Side-chain replacements in a nanobody against an HxlR-type protein

The target is an HTH hxlR-type domain-containing protein from Ktedonobacterales.

Target sequence: MLELIADKWTALIFALLERQPTRFNELQRAIDGISHKVLTQTLRNLEQRGIVQRKITPTNPPAVEYSLSPLGITLIPLMAMLRQWAEEHMEEVEQARLVYGEKEEKIYG

Starting nanobody, numbered sequentially rather than by an antibody scheme: QLQLVESGGGLVQAGGSMRLSCAASRNIENMLMGWHRQAPGKQRELVAKILVKLPAYADSVKGRFTISRDNTKNTVYLQMNSLKVEDTAVYYCAAGFNFNTWGYWGQGTQVTVSS

Structure prediction before any mutation:
């Protein structure tokens, strides 16, 4: 679950579905660089967990749209807060990584 | 953290055109980007926003303003055509992580439209 919602594609899909229910091809066109395979797998993973829903509109031919479930809607502010935390602490995290790398060099090198 | 710097503002005659730029300090490809404006004595208001390829506009600017982005330059643009005196405001670039919230703001650039 956490690995899925931390994925960059998931965040974009959530933002687009927050805007409105959206068809697969519309999602793919809106998200530069996403492959059909990655979009399919991401939506499937979200659907399996009850986060995203498919709605079949009885038109001819039938239309399939994706939307956020009530459970999925509860994740919108949480995902935004996580991304904001990462952005605000990116320099601090990078400094810690550099310090760790220096310690490893002293021990082994 | 993400920093946004606006440029391109200034004085323009009514009916004229102007293009604002917003330079970001890092990749903005997957962020909601937008422009807000604040006229003297008024509340800050949304002018335009763009999520990836999908723009949205305030009614007061539809057909006159165009938001766009160049991800290779980490830059967002606002092309303003058919400018009116009521477009006079400080214009702010903003960024966010979902469709309706803004976490980061530029310092603003003044646009003044003379009659």
């Amino acid at each position: 679950m956490l690995e899925l919602i931390a994925d960059k594609w998931t965040a974009l899909i959530f933002a687009l579905l927050e805007r409105q229910p959206t068809r697969f091809n519309e999602l793919q066109r809106a998200i530069d660089g996403i492959s059909h395979k990655v979009l399919t797998q991401t939506l499937r993973n979200l659907e399996q967990r009850g986060i995203v829903q498919r709605k079949i509109t009885p038109t001819n031919p039938p239309a399939v749209e994706y939307s956020l479930s009530p459970l999925g809607i509860t994740l919108i502010p949480l995902m935004a807060m996580l991304r904001q935390w990462a952005e605000e602490h990116m320099e601090e995290v990078e400094q810690a990584r550099l310090v760790y790398g220096e310690k490893e060099e002293k021990i082994y090198g | 953290q993400l920093q946004l710097v606006e440029s391109g503002g200034g004085l323009v005659q009514a009916g004229g055109s102007m293009r604002l730029s917003c330079a970001a300090s890092r990749n903005i490809e997957n962020m909601l980007m937008g422009w807000h404006r604040q006229a003297p004595g008024k509340q800050r208001e949304l002018v335009a926003k763009i999520l990836v390829k999908l723009p949205a506009y305030a009614d007061s600017v539809k057909g006159r303003f165009t938001i766009s982005r160049d991800n290779t330059k980490n830059t967002v643009y606002l092309q303003m055509n058919s400018l009116k005196v009521e477009d006079t405001a400080v214009y702010y670039c903003a960024a966010g992580f979902n469709f309706n919230t803004w976490g980061y703001w530029g310092q603003g650039t003044q646009v003044t439209v003379s009659s």

However plausible they look, the structures and binding effects described here are computed predictions, not measurements.

Design 1. The replacement p.Phe99Asp, in the binder's CDR3 loop, is predicted to leave it binding far less tightly than the starting baseline. Phe99 lies against target Glu18 and Arg19 and hydrogen-bonds to Glu18 through its backbone, whereas the variant cannot be placed reliably. Aspartate removes a broad ring and brings negative charge near a glutamate, and either could hurt.

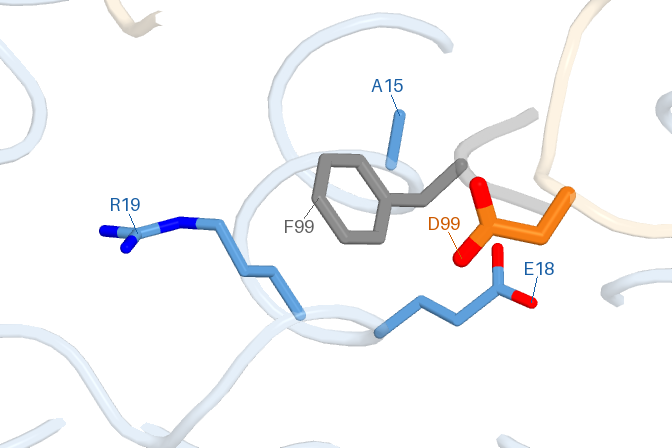
The p.Phe99Asp variant laid onto the baseline pose, with the old side chain gray, the new one orange, and target Ala15, Glu18 and Arg19 blue. Here and below, any dashes link polar atoms that lie close in one sampled model; the text goes by what most predictions agree on, which may be fewer bonds.

Design 2. The complex bearing p.Lys53Tyr, in CDR2, is expected to be far looser than the baseline. Lys53 forms a salt bridge with target Asp32 and a hydrogen bond to the backbone of target Arg29. No dependable arrangement emerges with tyrosine, plausibly because a neutral ring cannot replace that charge pairing.

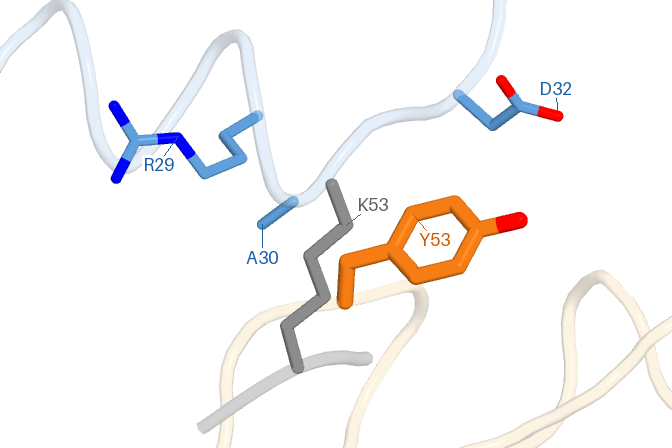
The p.Lys53Tyr site with target Arg29, Ala30 and Asp32.

Design 3. Under p.Arg26Leu, in CDR1, interaction with the target is predicted to be strongly disfavoured. Arg26 rests against target Glu87 and forms a salt bridge with it. Leucine is shorter and offers a carboxylate no polar partner, which may be why the binder's position becomes uncertain.

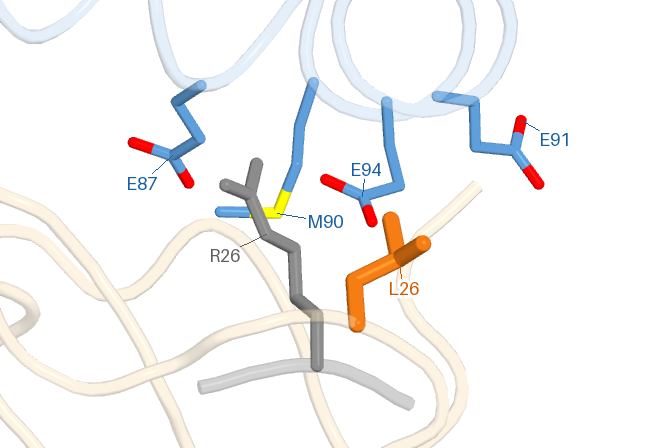
The p.Arg26Leu site with target Glu87, Met90, Glu91 and Glu94.

Design 4. At the same position, p.Arg26Tyr impairs predicted binding relative to the baseline. The salt bridge to target Glu87 is again impossible, and the modelled complex is unreliable. The penalty is smaller than with leucine, perhaps because tyrosine has more reach and a polar tip, though no contacts confirm this.

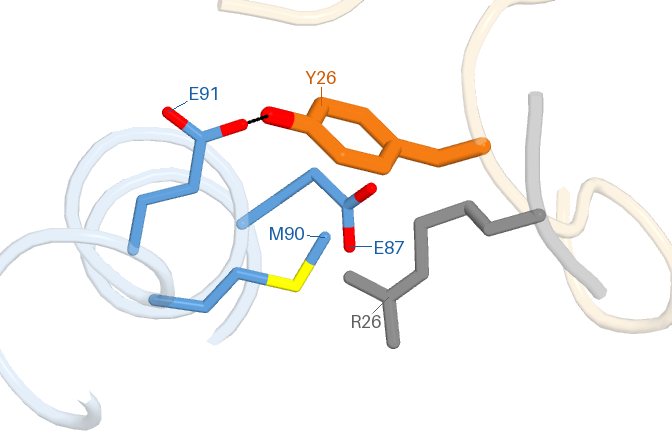
The p.Arg26Tyr site with target Glu87, Met90 and Glu91.

Design 5. The CDR2 replacement p.Leu51Asp is expected to leave the binder holding the target far less tightly. Leu51 covers Ala15 and Leu16, a nonpolar patch on a target helix, while the aspartate variant finds no convincing fit. Burying a carboxylate there would presumably strip away its water without supplying a partner in return.

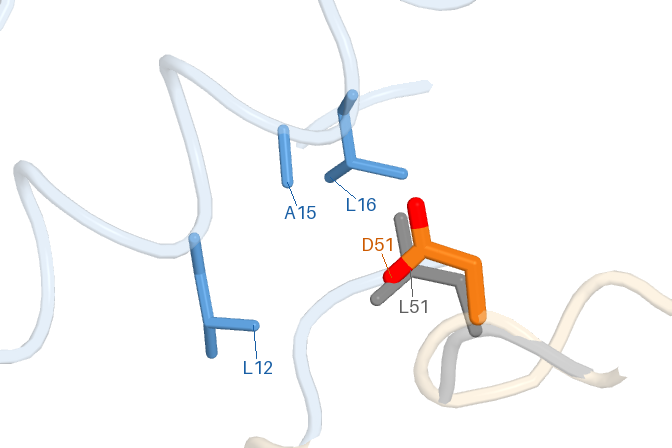
The p.Leu51Asp variant laid onto the baseline pose, beside target Leu12, Ala15 and Leu16.

Design 6. The complex bearing p.Val52Thr, also in CDR2, is predicted to be tighter than the baseline. Val52 sits against target Ala30, and threonine keeps that contact while adding a hydrogen bond to the Ala30 backbone. The two side chains have nearly the same branched shape, so the gain probably comes from exchanging a methyl group for a well-placed hydroxyl. Thr52 joins the baseline.

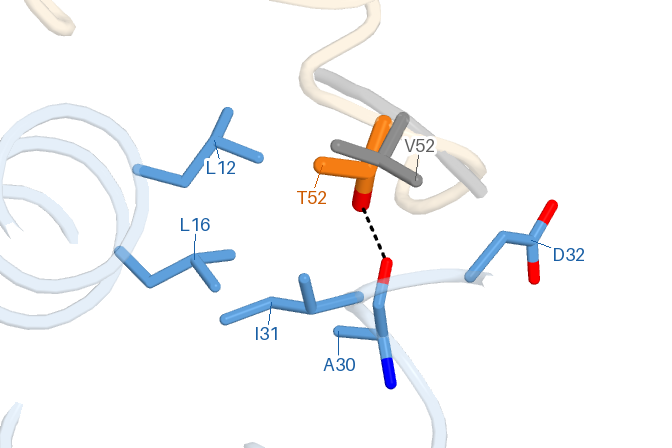
The p.Val52Thr site with target Leu12, Leu16, Ala30, Ile31 and Asp32.

Design 7. Under p.Asn98Gly, in CDR3, the computed interaction is strongly disfavoured relative to the new baseline. Asn98 leans on target Ile76, and with glycine the binding geometry is left in doubt. Glycine has no side chain to make that contact and also frees the backbone, so the loop may be less well held in this setting.

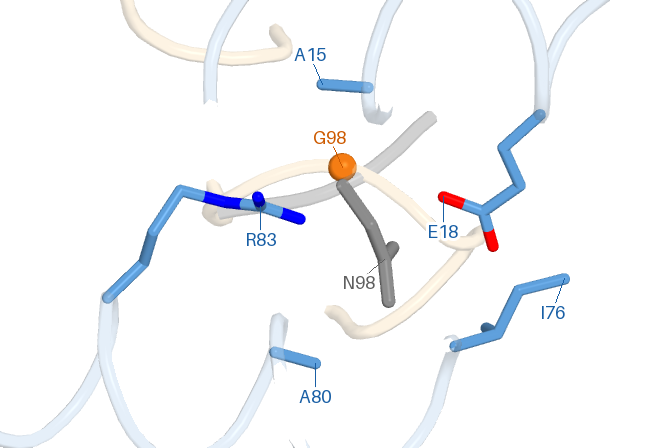
The p.Asn98Gly site with target Ala15, Glu18, Ile76, Ala80 and Arg83.

Design 8. Together, p.Phe97Tyr and p.Asn98Asp greatly impair predicted binding. In the baseline CDR3, Phe97 lies along a target helix, touching Ala80, Arg83, Gln84 and Glu87, with a backbone hydrogen bond to Arg83, while Asn98 meets target Ile76. The variant yields no trustworthy pose. Both replacements add polarity near nonpolar target residues, but their effects cannot be separated.

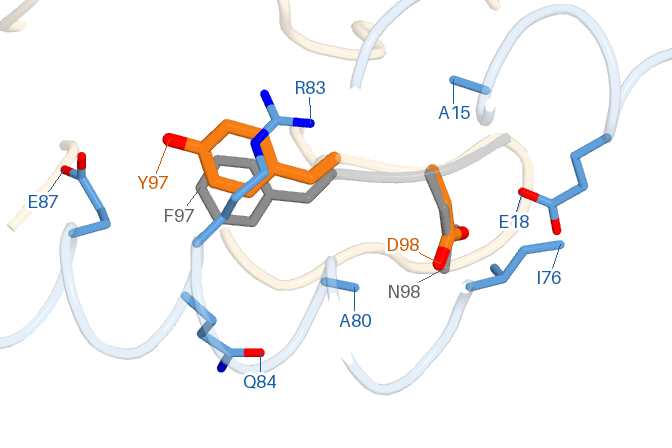
The p.Phe97Tyr and p.Asn98Asp variant on the baseline pose, with target Ala15, Glu18, Ile76, Ala80, Arg83, Gln84 and Glu87.

Design 9. Pairing p.Phe97Tyr with p.Asn98Gly is predicted to leave the binder attached far less tightly. The contacts at stake are again those of Phe97 along the target helix and Asn98 with target Ile76, and the model is too uncertain to show what replaces them. Glycine alone is already costly in design 7, so this shows only that tyrosine does not rescue it.

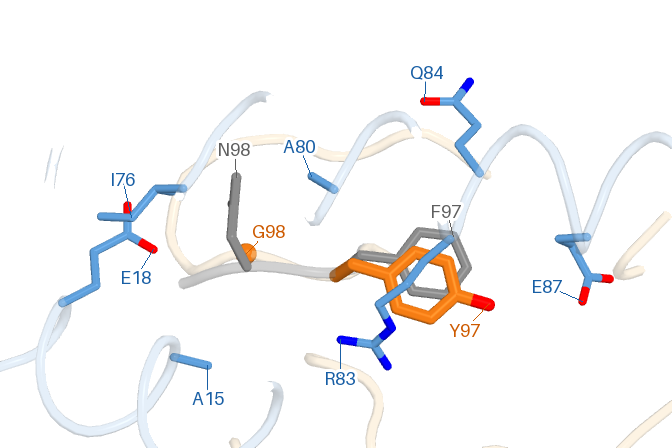
The p.Phe97Tyr and p.Asn98Gly variant on the baseline pose, with target Ala15, Glu18, Ile76, Ala80, Arg83, Gln84 and Glu87.

Design 10. The complex bearing p.Lys53Tyr, now next to Thr52, is modelled as far looser than the baseline. Here Lys53 touches target Ala30 as well as bonding to Asp32 and the Arg29 backbone. Tyrosine again leaves the binder without a clear placement, suggesting that the lysine matters with either valine or threonine beside it.

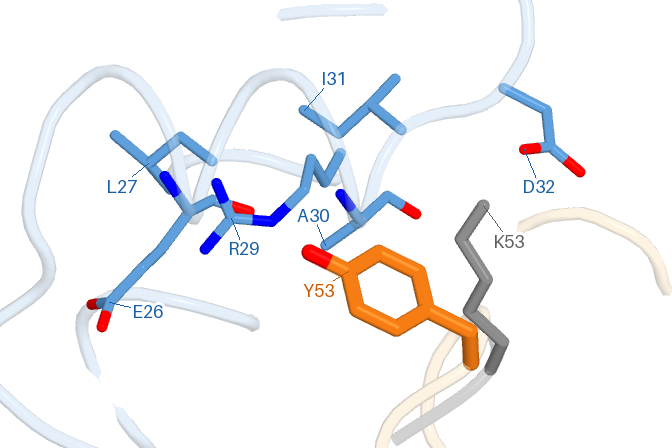
The p.Lys53Tyr variant on the baseline pose, with target Glu26, Leu27, Arg29, Ala30, Ile31 and Asp32.

Design 11. Under p.Arg26Val, interaction with the target is expected to be disfavoured. In this baseline, Arg26 touches target Glu87 and Met90. Valine still meets Glu87 but loses the salt bridge and the Met90 contact, and nearby binder Asn30 comes away from target Leu12. Three neutral residues of different shapes all fall short of arginine, which points to its charge and reach.

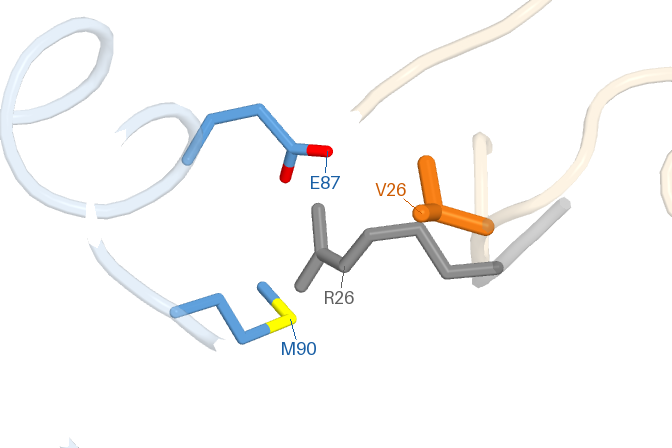
The p.Arg26Val site with target Glu87 and Met90.

Design 12. In CDR3, the combination of p.Asn98Gly and p.Gly103Gln improves predicted binding. Gly98 gives up target Ile76 and only grazes Ala15, Glu18 and Arg83, while Gln103 settles against target Gln84, where glycine had no lasting contact. Binder Tyr104 gains a hydrogen bond to target Glu88, although binder Phe97 loses its backbone bond to Arg83 and its contact with Glu87. Only Gln103 distinguishes this from design 7, so it makes the difference when Gly98 is present, perhaps by anchoring a more flexible loop. Its effect alongside Asn98 is untested. Both replacements enter the baseline.

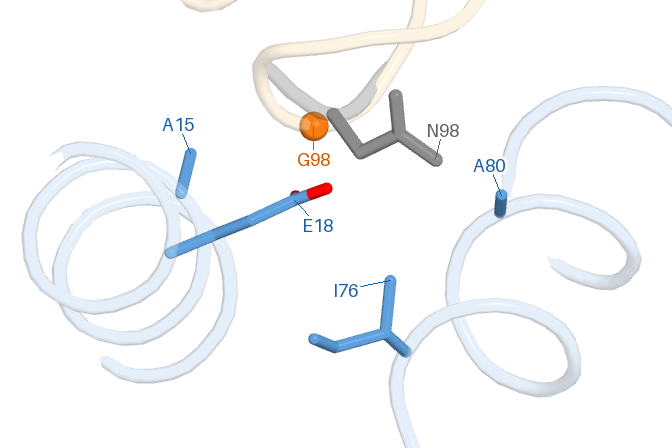
The p.Asn98Gly site with target Ala15, Glu18, Ile76 and Ala80.

Design 13. With p.Leu51Trp and p.Thr52Phe, the binder is expected to hold the target far less tightly. Leu51 normally fits against target Ala15 and Leu16, and Thr52 both touches and hydrogen-bonds to target Ala30. The variant has no credible docked position. Two adjacent large rings may overcrowd this part of CDR2, and phenylalanine lacks threonine's hydroxyl, but neither replacement can be blamed individually.

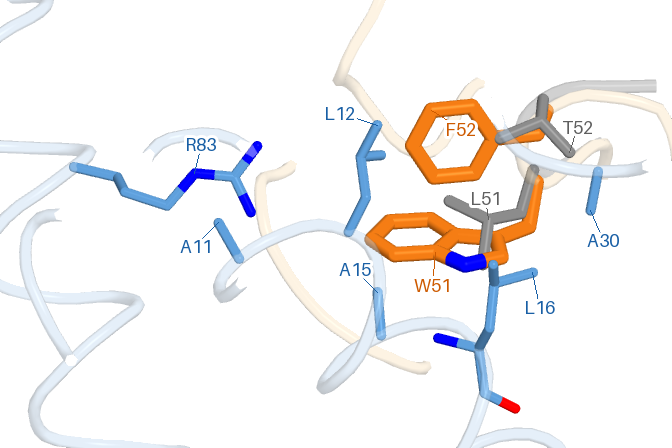
The p.Leu51Trp and p.Thr52Phe variant on the baseline pose, with target Ala11, Leu12, Ala15, Leu16, Ala30 and Arg83.

Design 14. The complex bearing p.Phe97Tyr and p.Gln103Asp is predicted to be far looser than the baseline. Phe97 contacts target Ala80, Arg83 and Gln84, whereas Tyr97 contacts Arg83 and Glu87, and Asp103 merely brushes the Gln84 on which glutamine rests. Binder Leu2 also loses its packing and backbone hydrogen bond with target Glu87, and binder Arg26 loses target Met90. A shifted ring and an added negative charge near an acidic stretch could each disturb this side of the interface.

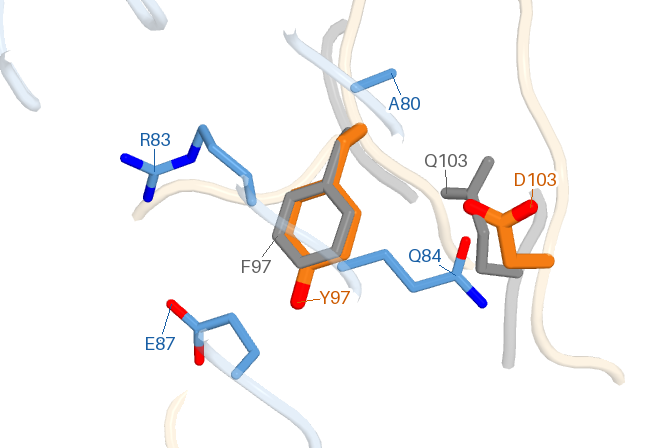
The p.Phe97Tyr and p.Gln103Asp sites with target Ala80, Arg83, Gln84 and Glu87.

Design 15. Under p.Thr52Val with p.Phe97Tyr, the modelled interaction is strongly disfavoured. Val52 loses the hydrogen bond to target Ala30 and only skims that residue and Leu12. Tyr97 keeps phenylalanine's contacts with target Ala80, Arg83 and Gln84, yet binder Tyr104 parts from target Glu88. The missing threonine hydroxyl probably contributes, given design 6, but the contacts do not reveal tyrosine's share.

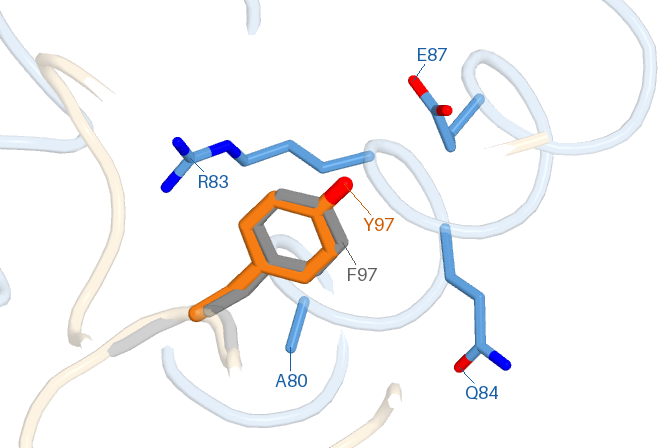
The p.Phe97Tyr site with target Ala80, Arg83, Gln84 and Glu87.

Design 16. The CDR3 replacement p.Asn100His makes essentially no difference to predicted binding. Asn100 hydrogen-bonds to target Glu18, and histidine rests against the same residue instead. One kind of contact may roughly compensate for the other, or this position may contribute little. The baseline keeps Asn100.

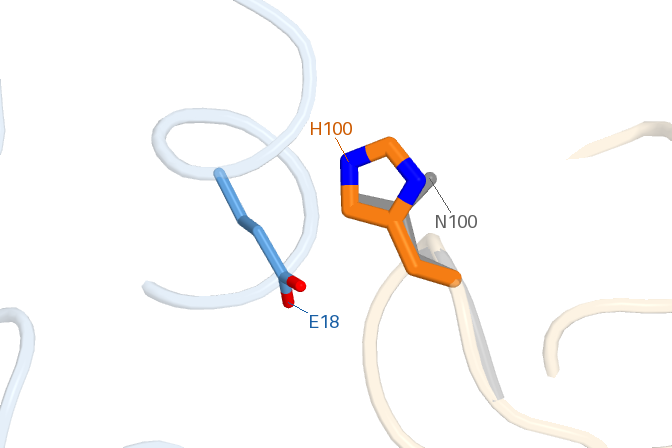
The p.Asn100His site with target Glu18.

Design 17. Together, p.Leu51Met and p.Lys53Ile are predicted to leave the binder gripping the target far less tightly. Methionine could in principle cover target Ala15 and Leu16 as leucine does, but isoleucine cannot reproduce lysine's bonds to target Asp32 and the Arg29 backbone. The variant's pose is unresolved. Designs 2 and 10 make the lost lysine the likelier cause, without clearing methionine.

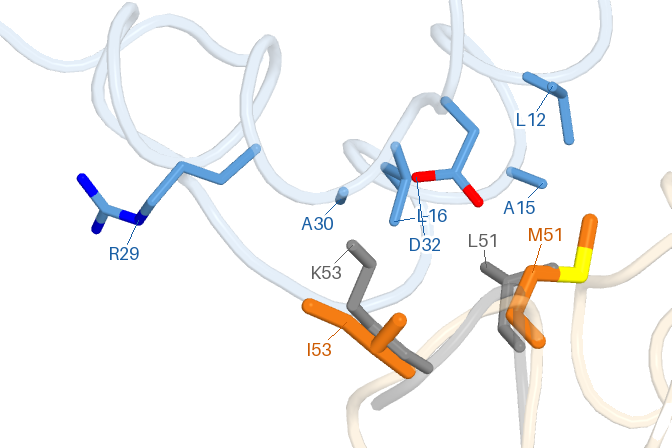
The p.Leu51Met and p.Lys53Ile variant on the baseline pose, with target Leu12, Ala15, Leu16, Arg29, Ala30 and Asp32.

Design 18. The complex bearing p.Phe99Val is expected to be far looser than the baseline. Phe99 spreads across target Glu18 and Arg19, with its backbone bonded to Glu18, while valine gives no reliable binding mode. Because valine is also nonpolar, hydrophobicity alone seems insufficient here, and the ring's reach and flat face probably matter.

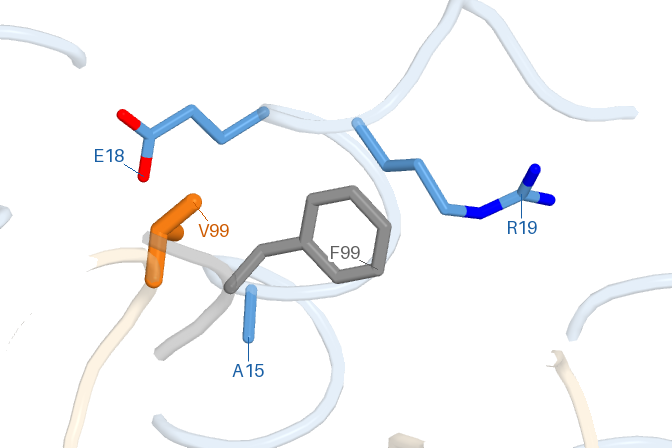
The p.Phe99Val site with target Ala15, Glu18 and Arg19.

Design 19. Under p.Phe99Tyr, interaction with the target is predicted to be favoured. Tyr99 preserves both the backbone hydrogen bond to target Glu18 and the packing against Glu18 and Arg19, so the contacts do not explain the gain. A ring with a polar edge may simply suit these charged neighbours better. Tyr99 is carried forward.

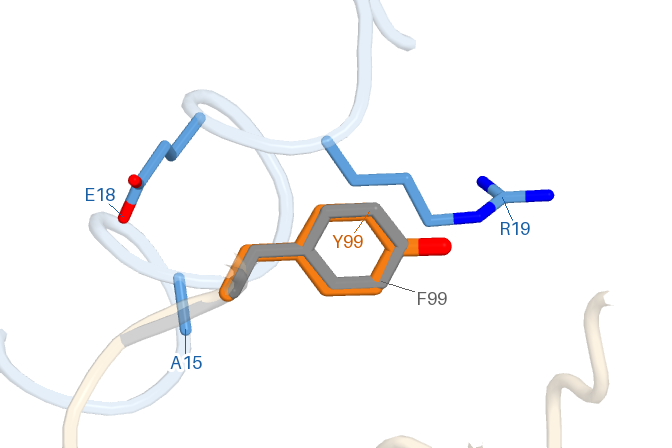
The p.Phe99Tyr site with target Ala15, Glu18 and Arg19.

The best design overall is design 19, which carries p.Val52Thr, p.Asn98Gly, p.Phe99Tyr and p.Gly103Gln. It is predicted to bind far better than the starting nanobody, and its interface is modelled with confidence.

Final sequence: QLQLVESGGGLVQAGGSMRLSCAASRNIENMLMGWHRQAPGKQRELVAKILTKLPAYADSVKGRFTISRDNTKNTVYLQMNSLKVEDTAVYYCAAGFGYNTWQYWGQGTQVTVSS

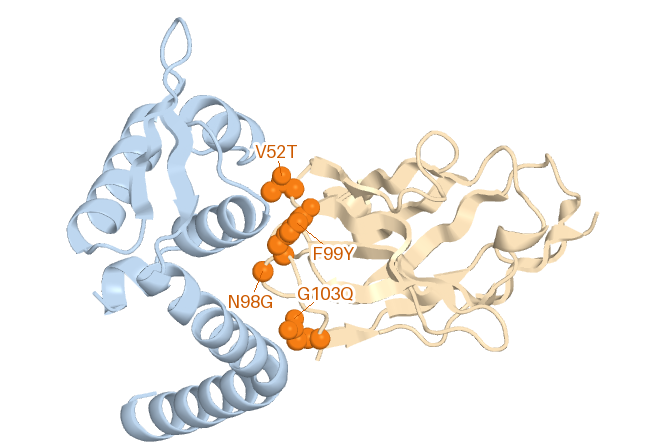
The whole final complex, with the target pale blue, the binder pale orange, and side chains that differ from the start as orange spheres.

Against this target, the predictions favour long, positively charged side chains facing two acidic residues: binder Arg26 at target Glu87, and binder Lys53 at target Asp32. In CDR2 they also favour a medium-sized nonpolar Leu51 over target Ala15 and Leu16, and a small Thr52 whose hydroxyl can reach the target's Ala30 backbone.

In CDR3, the predictions favour an aromatic ring at position 99, preferably tyrosine, against target Glu18 and Arg19. Phe97 lies along the target helix from Ala80 to Glu87, and Gly98 is favoured when accompanied by Gln103 against target Gln84. Position 100 accepts asparagine or histidine. Binder Gln1, Leu2, Asn30, Leu54 and Tyr104 also touch the target in the final model, but their preferences are untested.

The predictions argue against neutral residues at binder positions 26 and 53, aspartate at 51, small side chains at 99, and Gly98 without Gln103. They also disfavour large rings at 51 and 52 together, and every design containing Tyr97, including those with aspartate at 98 or 103, although those warnings apply to combinations rather than to single replacements.